# Mutating an antibody against an Amphi-Trp domain-containing protein

The starting design was an antibody Fv that sat across a helix and neighboring strands of its target, an Amphi-Trp domain-containing protein. Every structure and outcome described here is a computed prediction that no measurement has verified.

Target: MGNSKTSFRHDSLQDAKTLKSLLSSLSKGFSKGELTLSDDDDELVLETGELMNLRIKAEREDGRCVFSLRVTWADPAEAPHAKGTPRIDV

Starting design: VH: QVQLVQSGAEVKKPGASVKVSCKAFGYTFHSYAYHWVRQAPGQGLEWVGWIRLRSGKTNYAQKFQGRVTMTRDTSISTAYMELSRLRSDDTAVYYCAREIIDVIRQTYHTYWGQGTMVTVSS VL: DIQMTQSPSSVSASVGDRVTIACRASQSISDYLNWYQQRPGKAPQLLIYAADKLQSGVPSRFSGSGSGTDFTLTINSLQPEDFATYYCQQDKSNLWTFGGGTKLEIK

In silico complex, binder last:
């Protein structure tokens, strides 16, 4: 593969039905172990790990609600080496 | 569009091994699980296993554990399936298939190679 | 392992008929059920995914329904090109399991 994108960003307005549909697609990606995130300009493919860290934060303040979900895992293609071997990811 | 092109037909004797290739062409170069599925003449579809092209991780159907090895060469976007200790009931068309789950577009696709006939005869 | 039981194994029908094909999973697979069409000598082609979602380019005479363990493919107003073999397939886990297939033949 040539140079792959290392980041992807998506912003949109969703109603309850479209948000549910998006989250269902995301759920299937996690179940299958790979996520494709793409639009007309960019594409990022993430292979998920066997164990993933989940952080959920929610807040209500000044008439605004925020819900955030953060999932992190070690990249399966960048297998950890025995101690001390640097693998610098950008 | 992803296009999968498989290696040509093989004729083997019992006890031999066969290695089938599946090369991906297209405008996307990302890695997904590549499934292998076989179909004996006049029979249904039987899943053999998958390999993830980028990581090289594999998962084999229990029936094939110990006889199948899936590998890849990422520099040429090619997946391989090798089946050893062949028997006559391994005679089948072997397909590779690529599975793509696009989260943002909310689409699901599978793309299939043309199939590789493997004939095992005494 | 999840087993998929497909019925009937074959159907004879005429152009214009409606055909229903059933698929049962040995345990709940939610909506992780796909339907494939396979013409003789060709690779399978995905028709329906997630039990009821029509793949791009597939005619609207095809439809899927079901969730959990019982699923149905329906073909309304059969066309000559619809005479093929149909497979259901579960993909809930990282495994695929296919049903035994249903051969749809012209009467």
């Amino acid at each position: 593969m040539g140079n792959s994108k290392t980041s992807f960003r998506h912003d949109s307005l969703q109603d309850a039905k479209t948000l549910k549909s998006l989250l269902s697609s995301l759920s299937k990606g996690f179940s299958k172990g790979e996520l494709t995130l793409s639009d007309d300009d960019d594409e990022l493919v993430l292979e998920t790990g066997e164990l993933m860290n989940l952080r959920i934060k929610a807040e209500r303040e000044d008439g605004r609600c925020v819900f955030s979900l953060r999932v992190t895992w070690a990249d399966p293609a960048e297998a950890p080496h025995a101690k001390g071997t640097p693998r610098i990811d950008v | 569009q992803v296009q999968l092109v498989q290696s040509g037909a093989e004729v083997k004797k019992p006890g031999a091994s066969v290695k089938v290739s599946c090369k991906a062409f297209g405008y996307t170069f990302h890695s997904y699980a590549y499934h292998w599925v076989r179909q004996a003449p006049g029979q249904g579809l039987e899943w053999v296993g998958w390999i993830r092209l980028r990581s090289g991780k594999t998962n084999y159907a229990q029936k094939f554990q110990g006889r199948v090895t899936m590998t890849r060469d990422t520099s040429i976007s090619t997946a391989y399936m090798e089946l050893s200790r062949l028997r006559s009931d391994d005679t089948a068309v072997y397909y590779c298939a690529r599975e793509i789950i696009d989260v943002i577009r909310q689409t699901y696709h599978t793309y299939w190679g043309q199939g590789t006939m493997v004939t095992v005869s005494s | 392992d999840i087993q998929m039981t497909q019925s009937p194994s074959s159907v004879s029908a005429s152009v214009g008929d409606r055909v229903t094909i059933a698929c049962r999973a040995s345990q709940s697979i939610s909506d992780y059920l796909n339907w494939y069409q396979q013409r003789p000598g060709k690779a399978p082609q995905l028709l329906i995914y997630a039990a009821d979602k029509l793949q791009s380019g597939v005619p609207s005479r095809f439809s899927g329904s079901g969730s959990g363990t019982d699923f149905t493919l329906t073909i309304n107003s059969l066309q000559p090109e619809d005479f093929a073999t149909y497979y259901c397939q579960q993909d809930k886990s990282n495994l695929w399991t296919f049903g035994g297939g249903t051969k749809l033949e012209i009467k």

Numbering runs sequentially along each chain. Binder residues are marked VH or VL, and unmarked residues belong to the target.

CDR-H3 paired its backbone with Thr36 and covered a hydrophobic patch around Leu26, Leu35 and Leu37. CDR-H2 faced the acidic Glu47 and Asp75, while binder carboxylates met Lys28 and Lys32. Each round mutated the reference, the best design so far.

## Round 1

Tryptophan went in place of VH Arg52, which salt-bridged Glu47; valine in place of VH Ile101, which lay against Lys28 and Lys32; and isoleucine in place of VH Val103, on the leucine patch.

This variant was predicted to bind about as well as the starting design, which remained the reference. Tryptophan traded the salt bridge for packing, and both aliphatic replacements kept their packing partners, probably leaving little net change.

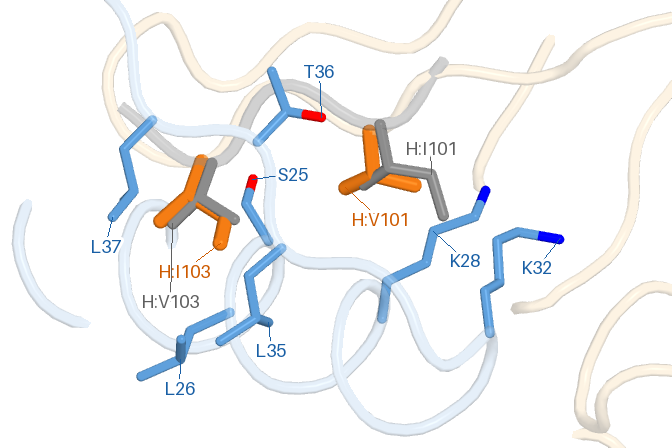
Isoleucine in place of VH Val103 and valine in place of VH Ile101, with old side chains gray, new ones orange, and target residues including Leu26, Lys28 and Leu35 blue. Each close-up shows one of several predicted models, with close polar atoms joined by dashes; the text follows the consensus of the predictions, so the two can differ.

## Round 2

Leucine went in place of VH Arg54, which paired with Asp75; isoleucine in place of VH Lys57, which grazed Pro76; and serine in place of VH Arg105, which engaged Ser38, Asp39 and Asp40.

Under these mutations, the modelled interface became weaker. VH Leu54 contacted Glu47 instead, and VH Ser105 found no lasting partner. Removing positive charges from acidic surroundings was the likely cost.

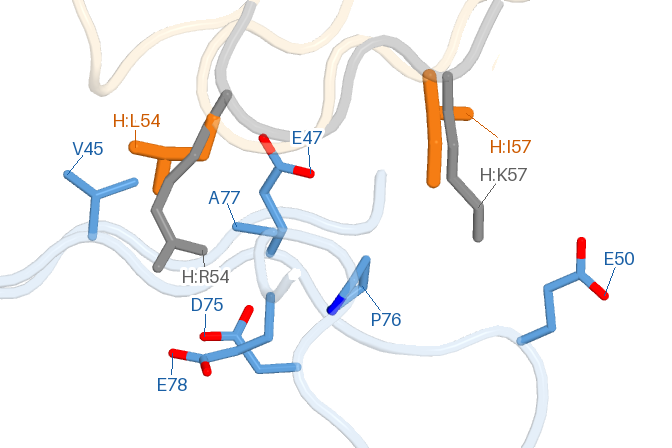
Leucine in place of VH Arg54 and isoleucine in place of VH Lys57, with Glu47, Asp75 and Pro76.

## Round 3

Arginine went in place of VL Asp91, which salt-bridged Lys28 and Lys32. Aspartate in place of VH Ser31 and phenylalanine in place of VL Asn94 altered marginal contacts.

The predicted verdict was greatly reduced binding. No reliable bound arrangement emerged, though reversing a charge beside the lysines plausibly introduced repulsion.

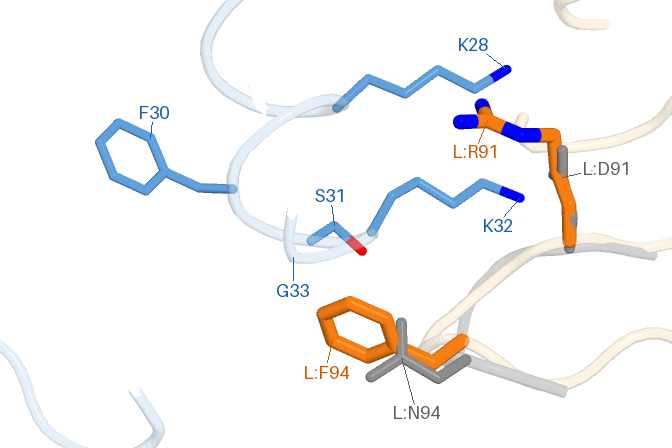
Arginine in place of VL Asp91 and phenylalanine in place of VL Asn94, overlaid on the reference pose with Lys28 and Lys32.

## Round 4

Valine went in place of VH Phe29, which lacked stable contacts, and tyrosine in place of both VH Ser31, near Glu34, and VH Val103, on the leucine patch.

The resulting variant was the weaker binder in the prediction. VH Tyr103 spread toward Lys28 and Gly29 but left Leu37, and backbone hydrogen bonds elsewhere disappeared. The ring may have been too bulky.

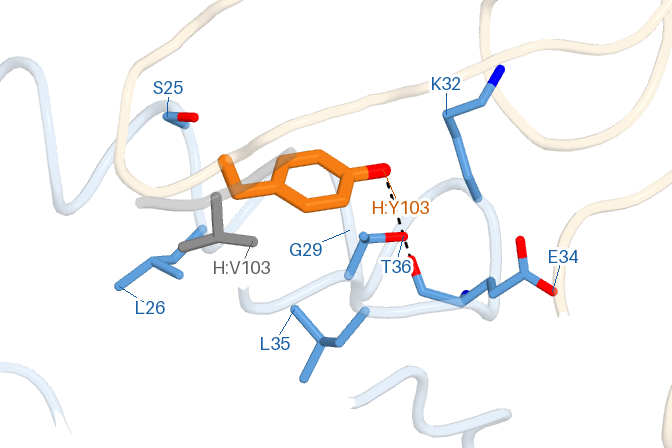
Tyrosine in place of VH Val103, with Leu26, Gly29 and Leu35.

## Round 5

Aspartate went in place of VH Arg52 and asparagine in place of VH Arg54, the partners of Glu47 and Asp75 respectively. Histidine went in place of VL Lys92, which brushed Ser31.

With these changes, the computed interface weakened. VH Asn54 hydrogen-bonded to Glu47, but VH Asp52 sat close to that same carboxylate, probably turning attraction into repulsion.

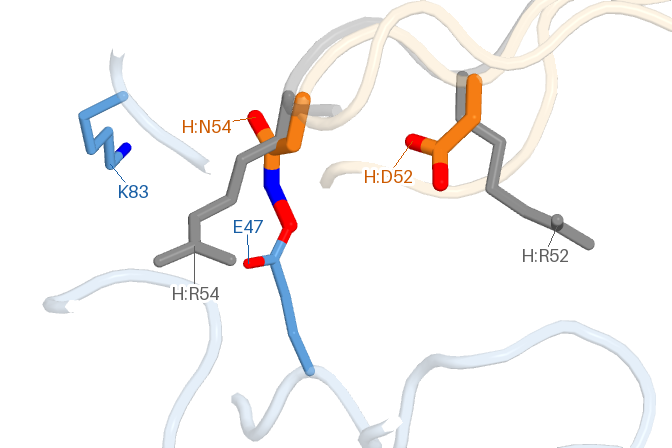
Aspartate in place of VH Arg52 and asparagine in place of VH Arg54, with Glu47, Lys83 and the old binder overlaid on the new pose.

## Round 6

Arginine went in place of VH Lys57, which grazed Pro76; leucine in place of VH Ile101, against Lys28, Gly29 and Lys32; and glutamine in place of VH Val103, on the leucine patch.

The verdict was greatly improved predicted binding, and this variant became the reference. VH Arg57 rested on Pro76, VH Leu101 stayed against the lysines, and VH Gln103 added a hydrogen bond to the Thr36 backbone. Better local fit may have helped, but no single mutation could be credited.

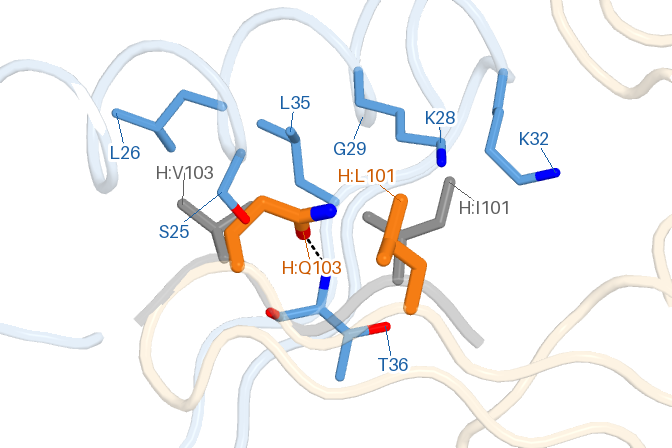
Glutamine in place of VH Val103 and leucine in place of VH Ile101, with Leu26, Lys28 and Thr36.

## Round 7

Glycine went in place of both VH Ser31, now without a steady partner, and VL Ala50, which skimmed Lys28. Glutamate went in place of VL Tyr32, which leaned on Lys28.

Built from the new reference, this variant was predicted to be neither clearly stronger nor weaker and was set aside. VL Glu32 still lay against Lys28, suggesting that this contact needed no aromatic ring.

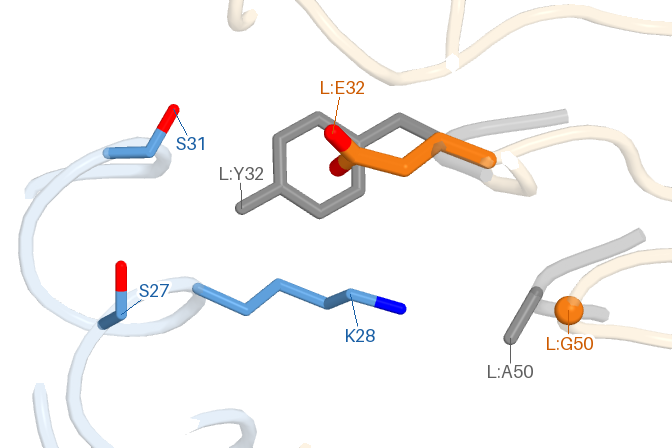
Glutamate in place of VL Tyr32 and glycine in place of VL Ala50, with Lys28 and Ser31.

## Round 8

Lysine went in place of VH Ser55, which hydrogen-bonded to Glu47; methionine in place of VH Arg105, the partner of Asp40; and aspartate in place of VH Tyr108, which brushed Lys32.

Under these mutations, the modelled interface became far weaker. VH Lys55 salt-bridged Glu47 and VH Asp108 salt-bridged Lys28, but VH Met105 kept only packing, and the binder shifted. The new pairs apparently could not offset that disruption.

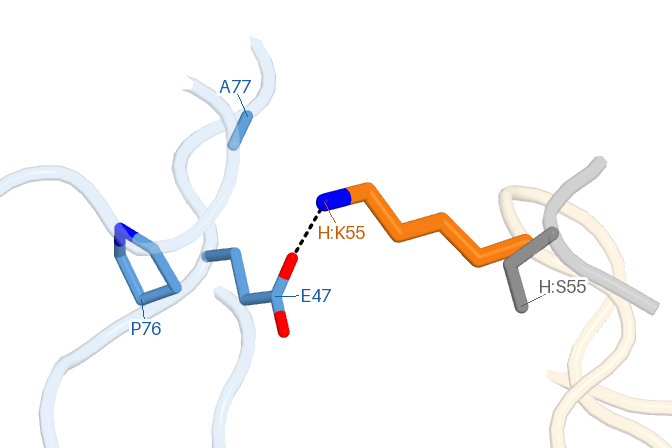
Lysine in place of VH Ser55, with Glu47, Ala77 and the old binder overlaid on the new pose.

## Round 9

Valine went in place of VH Arg54, now paired with Asp75 and Glu78; asparagine in place of VH Leu101, against the lysines; and serine in place of VH Asp102, which hydrogen-bonded to Ser38.

The computed verdict was reduced binding. Each replacement made only glancing contact, probably because smaller or more polar side chains could not reproduce the original reach and packing.

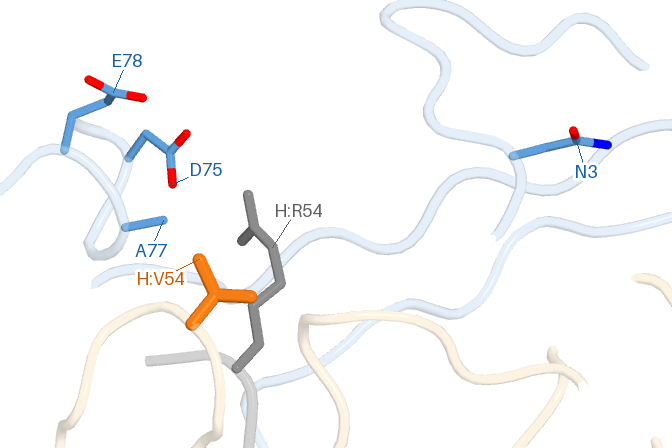
Valine in place of VH Arg54, with Asp75, Ala77 and Glu78.

## Round 10

Aspartate went in place of three residues: VH Ser55, bonded to Glu47; VH Glu99, paired with Lys32; and VL Lys92, whose backbone bonded to Ser31.

This variant was expected to be the weaker binder. VH Asp99 kept its salt bridge, but the other two positions lost their hydrogen bonds. Unlike serine, a charged aspartate cannot donate a hydrogen bond to Glu47, which likely contributed.

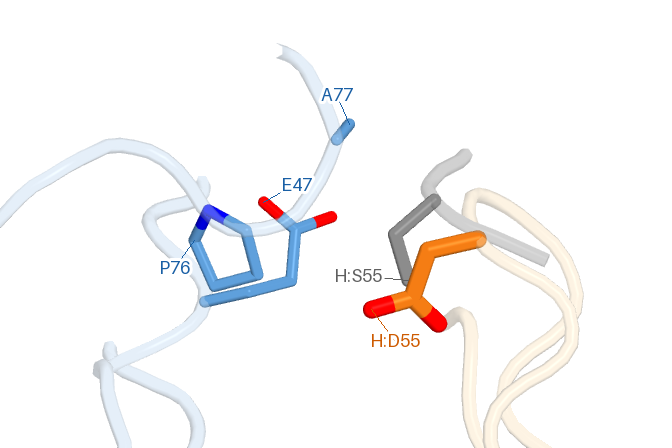
Aspartate in place of VH Ser55, with Glu47, Pro76 and Ala77.

## Round 11

Glycine went in place of VH Arg52, now salt-bridged to Glu34; proline in place of VL Tyr32, against Lys28; and arginine in place of VL Ser93, which grazed Ser31.

The predicted interface weakened under these changes. VL Arg93 bonded to the Ser31 backbone, but neither glycine nor proline held a contact. Losing the large side chains probably outweighed the gain.

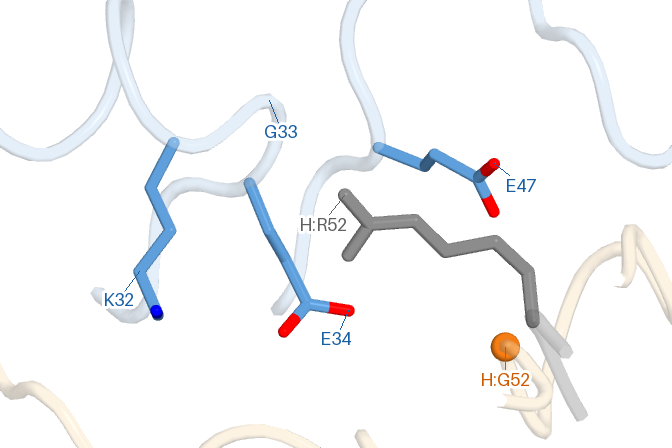
Glycine in place of VH Arg52, with Gly33, Glu34 and Glu47.

## Round 12

Histidine went in place of both VH Arg54, the partner of Asp75 and Glu78, and VL Tyr32, against Lys28. Isoleucine went in place of VH Gln106, which hydrogen-bonded to Ser21.

The verdict was reduced binding in the model. VH His54 hydrogen-bonded to Asp75 and VL His32 to Lys28, while VH Ile106 only packed against the helix. Histidine is mostly neutral, so it was probably a poor substitute for arginine among acids.

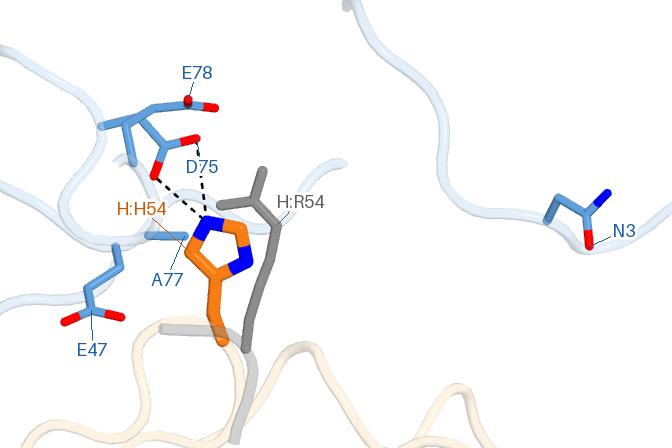
Histidine in place of VH Arg54, with Asp75, Ala77 and Glu78.

## Round 13

Glycine went in place of VH Arg57, which rested on Pro76. Valine in place of VH Ile100 and phenylalanine in place of VH Tyr108 altered faint contacts with Thr36 and Lys32 respectively.

The variant roughly matched the reference in predicted binding and was not kept. VH Gly57 lost Pro76, while VH Val100 settled against Thr36, perhaps compensating.

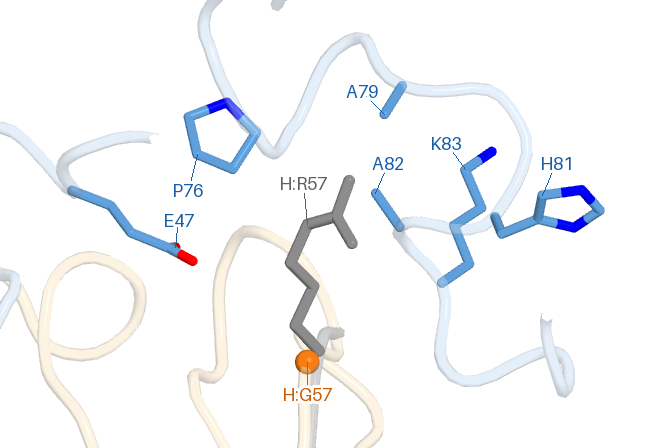
Glycine in place of VH Arg57, with Glu47 and Pro76.

## Round 14

Tryptophan went in place of VH Glu99 and glutamate in place of VL Asp91, both partners of Lys32. Lysine went in place of VH Ile104, which nestled against Phe8, His10 and Leu37.

Under these mutations, the computed interface became far weaker, with no trustworthy pose to inspect. Losing a salt bridge and pushing charge into a largely hydrophobic site were plausible causes.

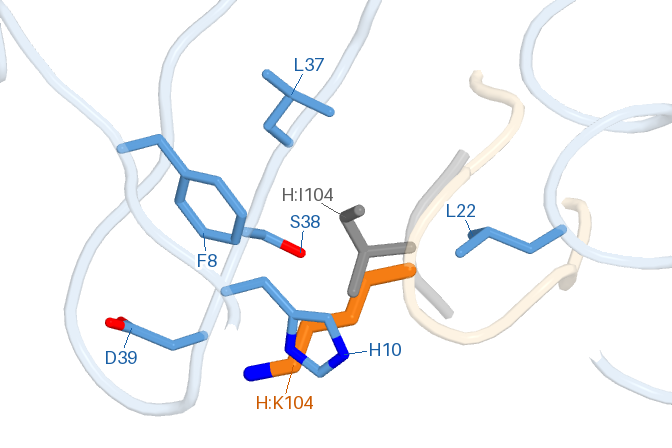
Lysine in place of VH Ile104, with Phe8, His10 and Leu37.

## Round 15

Lysine went in place of VH Ala33, which skimmed Glu34; tyrosine in place of VH Arg52, which salt-bridged Glu34; and isoleucine in place of VH Gln103, which touched Leu26, Leu35 and Thr36.

The predicted verdict was improved binding, making this the reference. VH Lys33 and VH Tyr52 hydrogen-bonded to the Lys32 backbone, and VH Ile103 reached Leu37. Elsewhere, VH Arg57 gained a salt bridge to Glu50. Added polar contacts and fuller hydrophobic packing may have shared the credit.

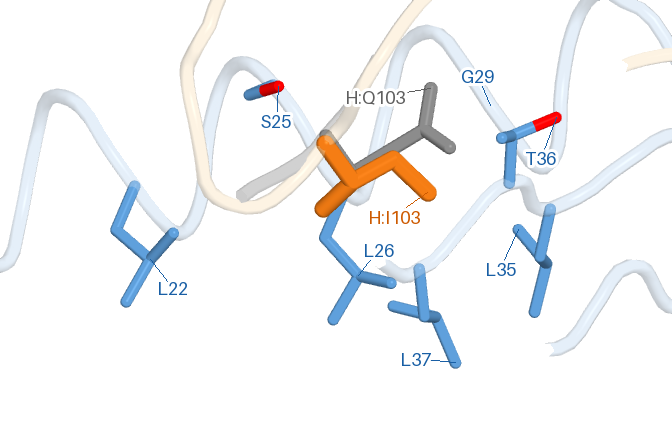
Isoleucine in place of VH Gln103, with Leu26, Leu35 and Leu37.

## Round 16

Phenylalanine went in place of VH Tyr32, which hydrogen-bonded to Ser4; isoleucine in place of VH Leu53, which had no stable contact; and aspartate in place of VH Ser55, bonded to Glu47.

This variant was modelled as the weaker binder and was dropped. VH Phe32 kept its Val45 packing but lacked the hydroxyl for Ser4, and VH Asp55 probably repelled nearby Glu47.

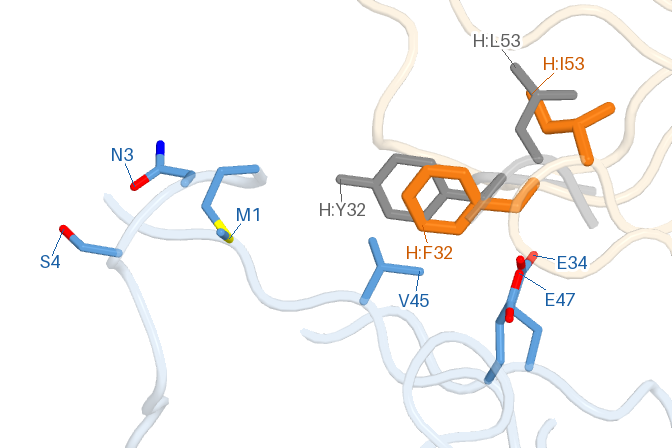
Phenylalanine in place of VH Tyr32 and isoleucine in place of VH Leu53, with Ser4, Glu34 and Val45.

## The final design

The best design came from round 15 and also carried the round 6 mutations. It differed from the start at VH Lys33, VH Tyr52, VH Arg57, VH Leu101 and VH Ile103, and was predicted to bind far better.

Final design: VH: QVQLVQSGAEVKKPGASVKVSCKAFGYTFHSYKYHWVRQAPGQGLEWVGWIYLRSGRTNYAQKFQGRVTMTRDTSISTAYMELSRLRSDDTAVYYCAREILDIIRQTYHTYWGQGTMVTVSS VL: DIQMTQSPSSVSASVGDRVTIACRASQSISDYLNWYQQRPGKAPQLLIYAADKLQSGVPSRFSGSGSGTDFTLTINSLQPEDFATYYCQQDKSNLWTFGGGTKLEIK

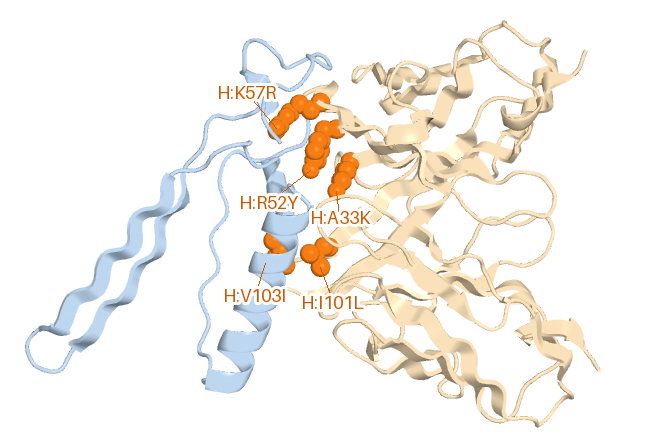
The final complex, with the target pale blue, the binder pale orange and side chains that differ from the start as orange spheres.

## What the predictions favored

Mutations always came in groups, so preferences at single positions remained inferences.

In CDR-H3, the predictions favored aliphatic side chains: VH Leu101 against the lysines, VH Ile103 on the leucine patch with its backbone paired to Thr36, and VH Ile104 beside Phe8. Glutamine also suited VH position 103. Around this core, they favored hydrogen bonds from VH Asp102, VH Gln106 and VH Tyr32.

They also favored complementary charge, with VH Glu99 and VL Asp91 at Lys32, VH Arg54 at Asp75, and VH Arg105 at Asp40. Near Glu47, they preferred arginine or an aromatic ring at VH position 52 and a small hydrogen-bond donor, serine, at VH position 55.

The changes to avoid were aspartate beside Glu47, arginine at VL position 91, glycine at VH position 52, tyrosine at VH position 103 and lysine at VH position 104. Every variant that gave up VH Arg54 or VH Arg105 also had weaker predicted binding.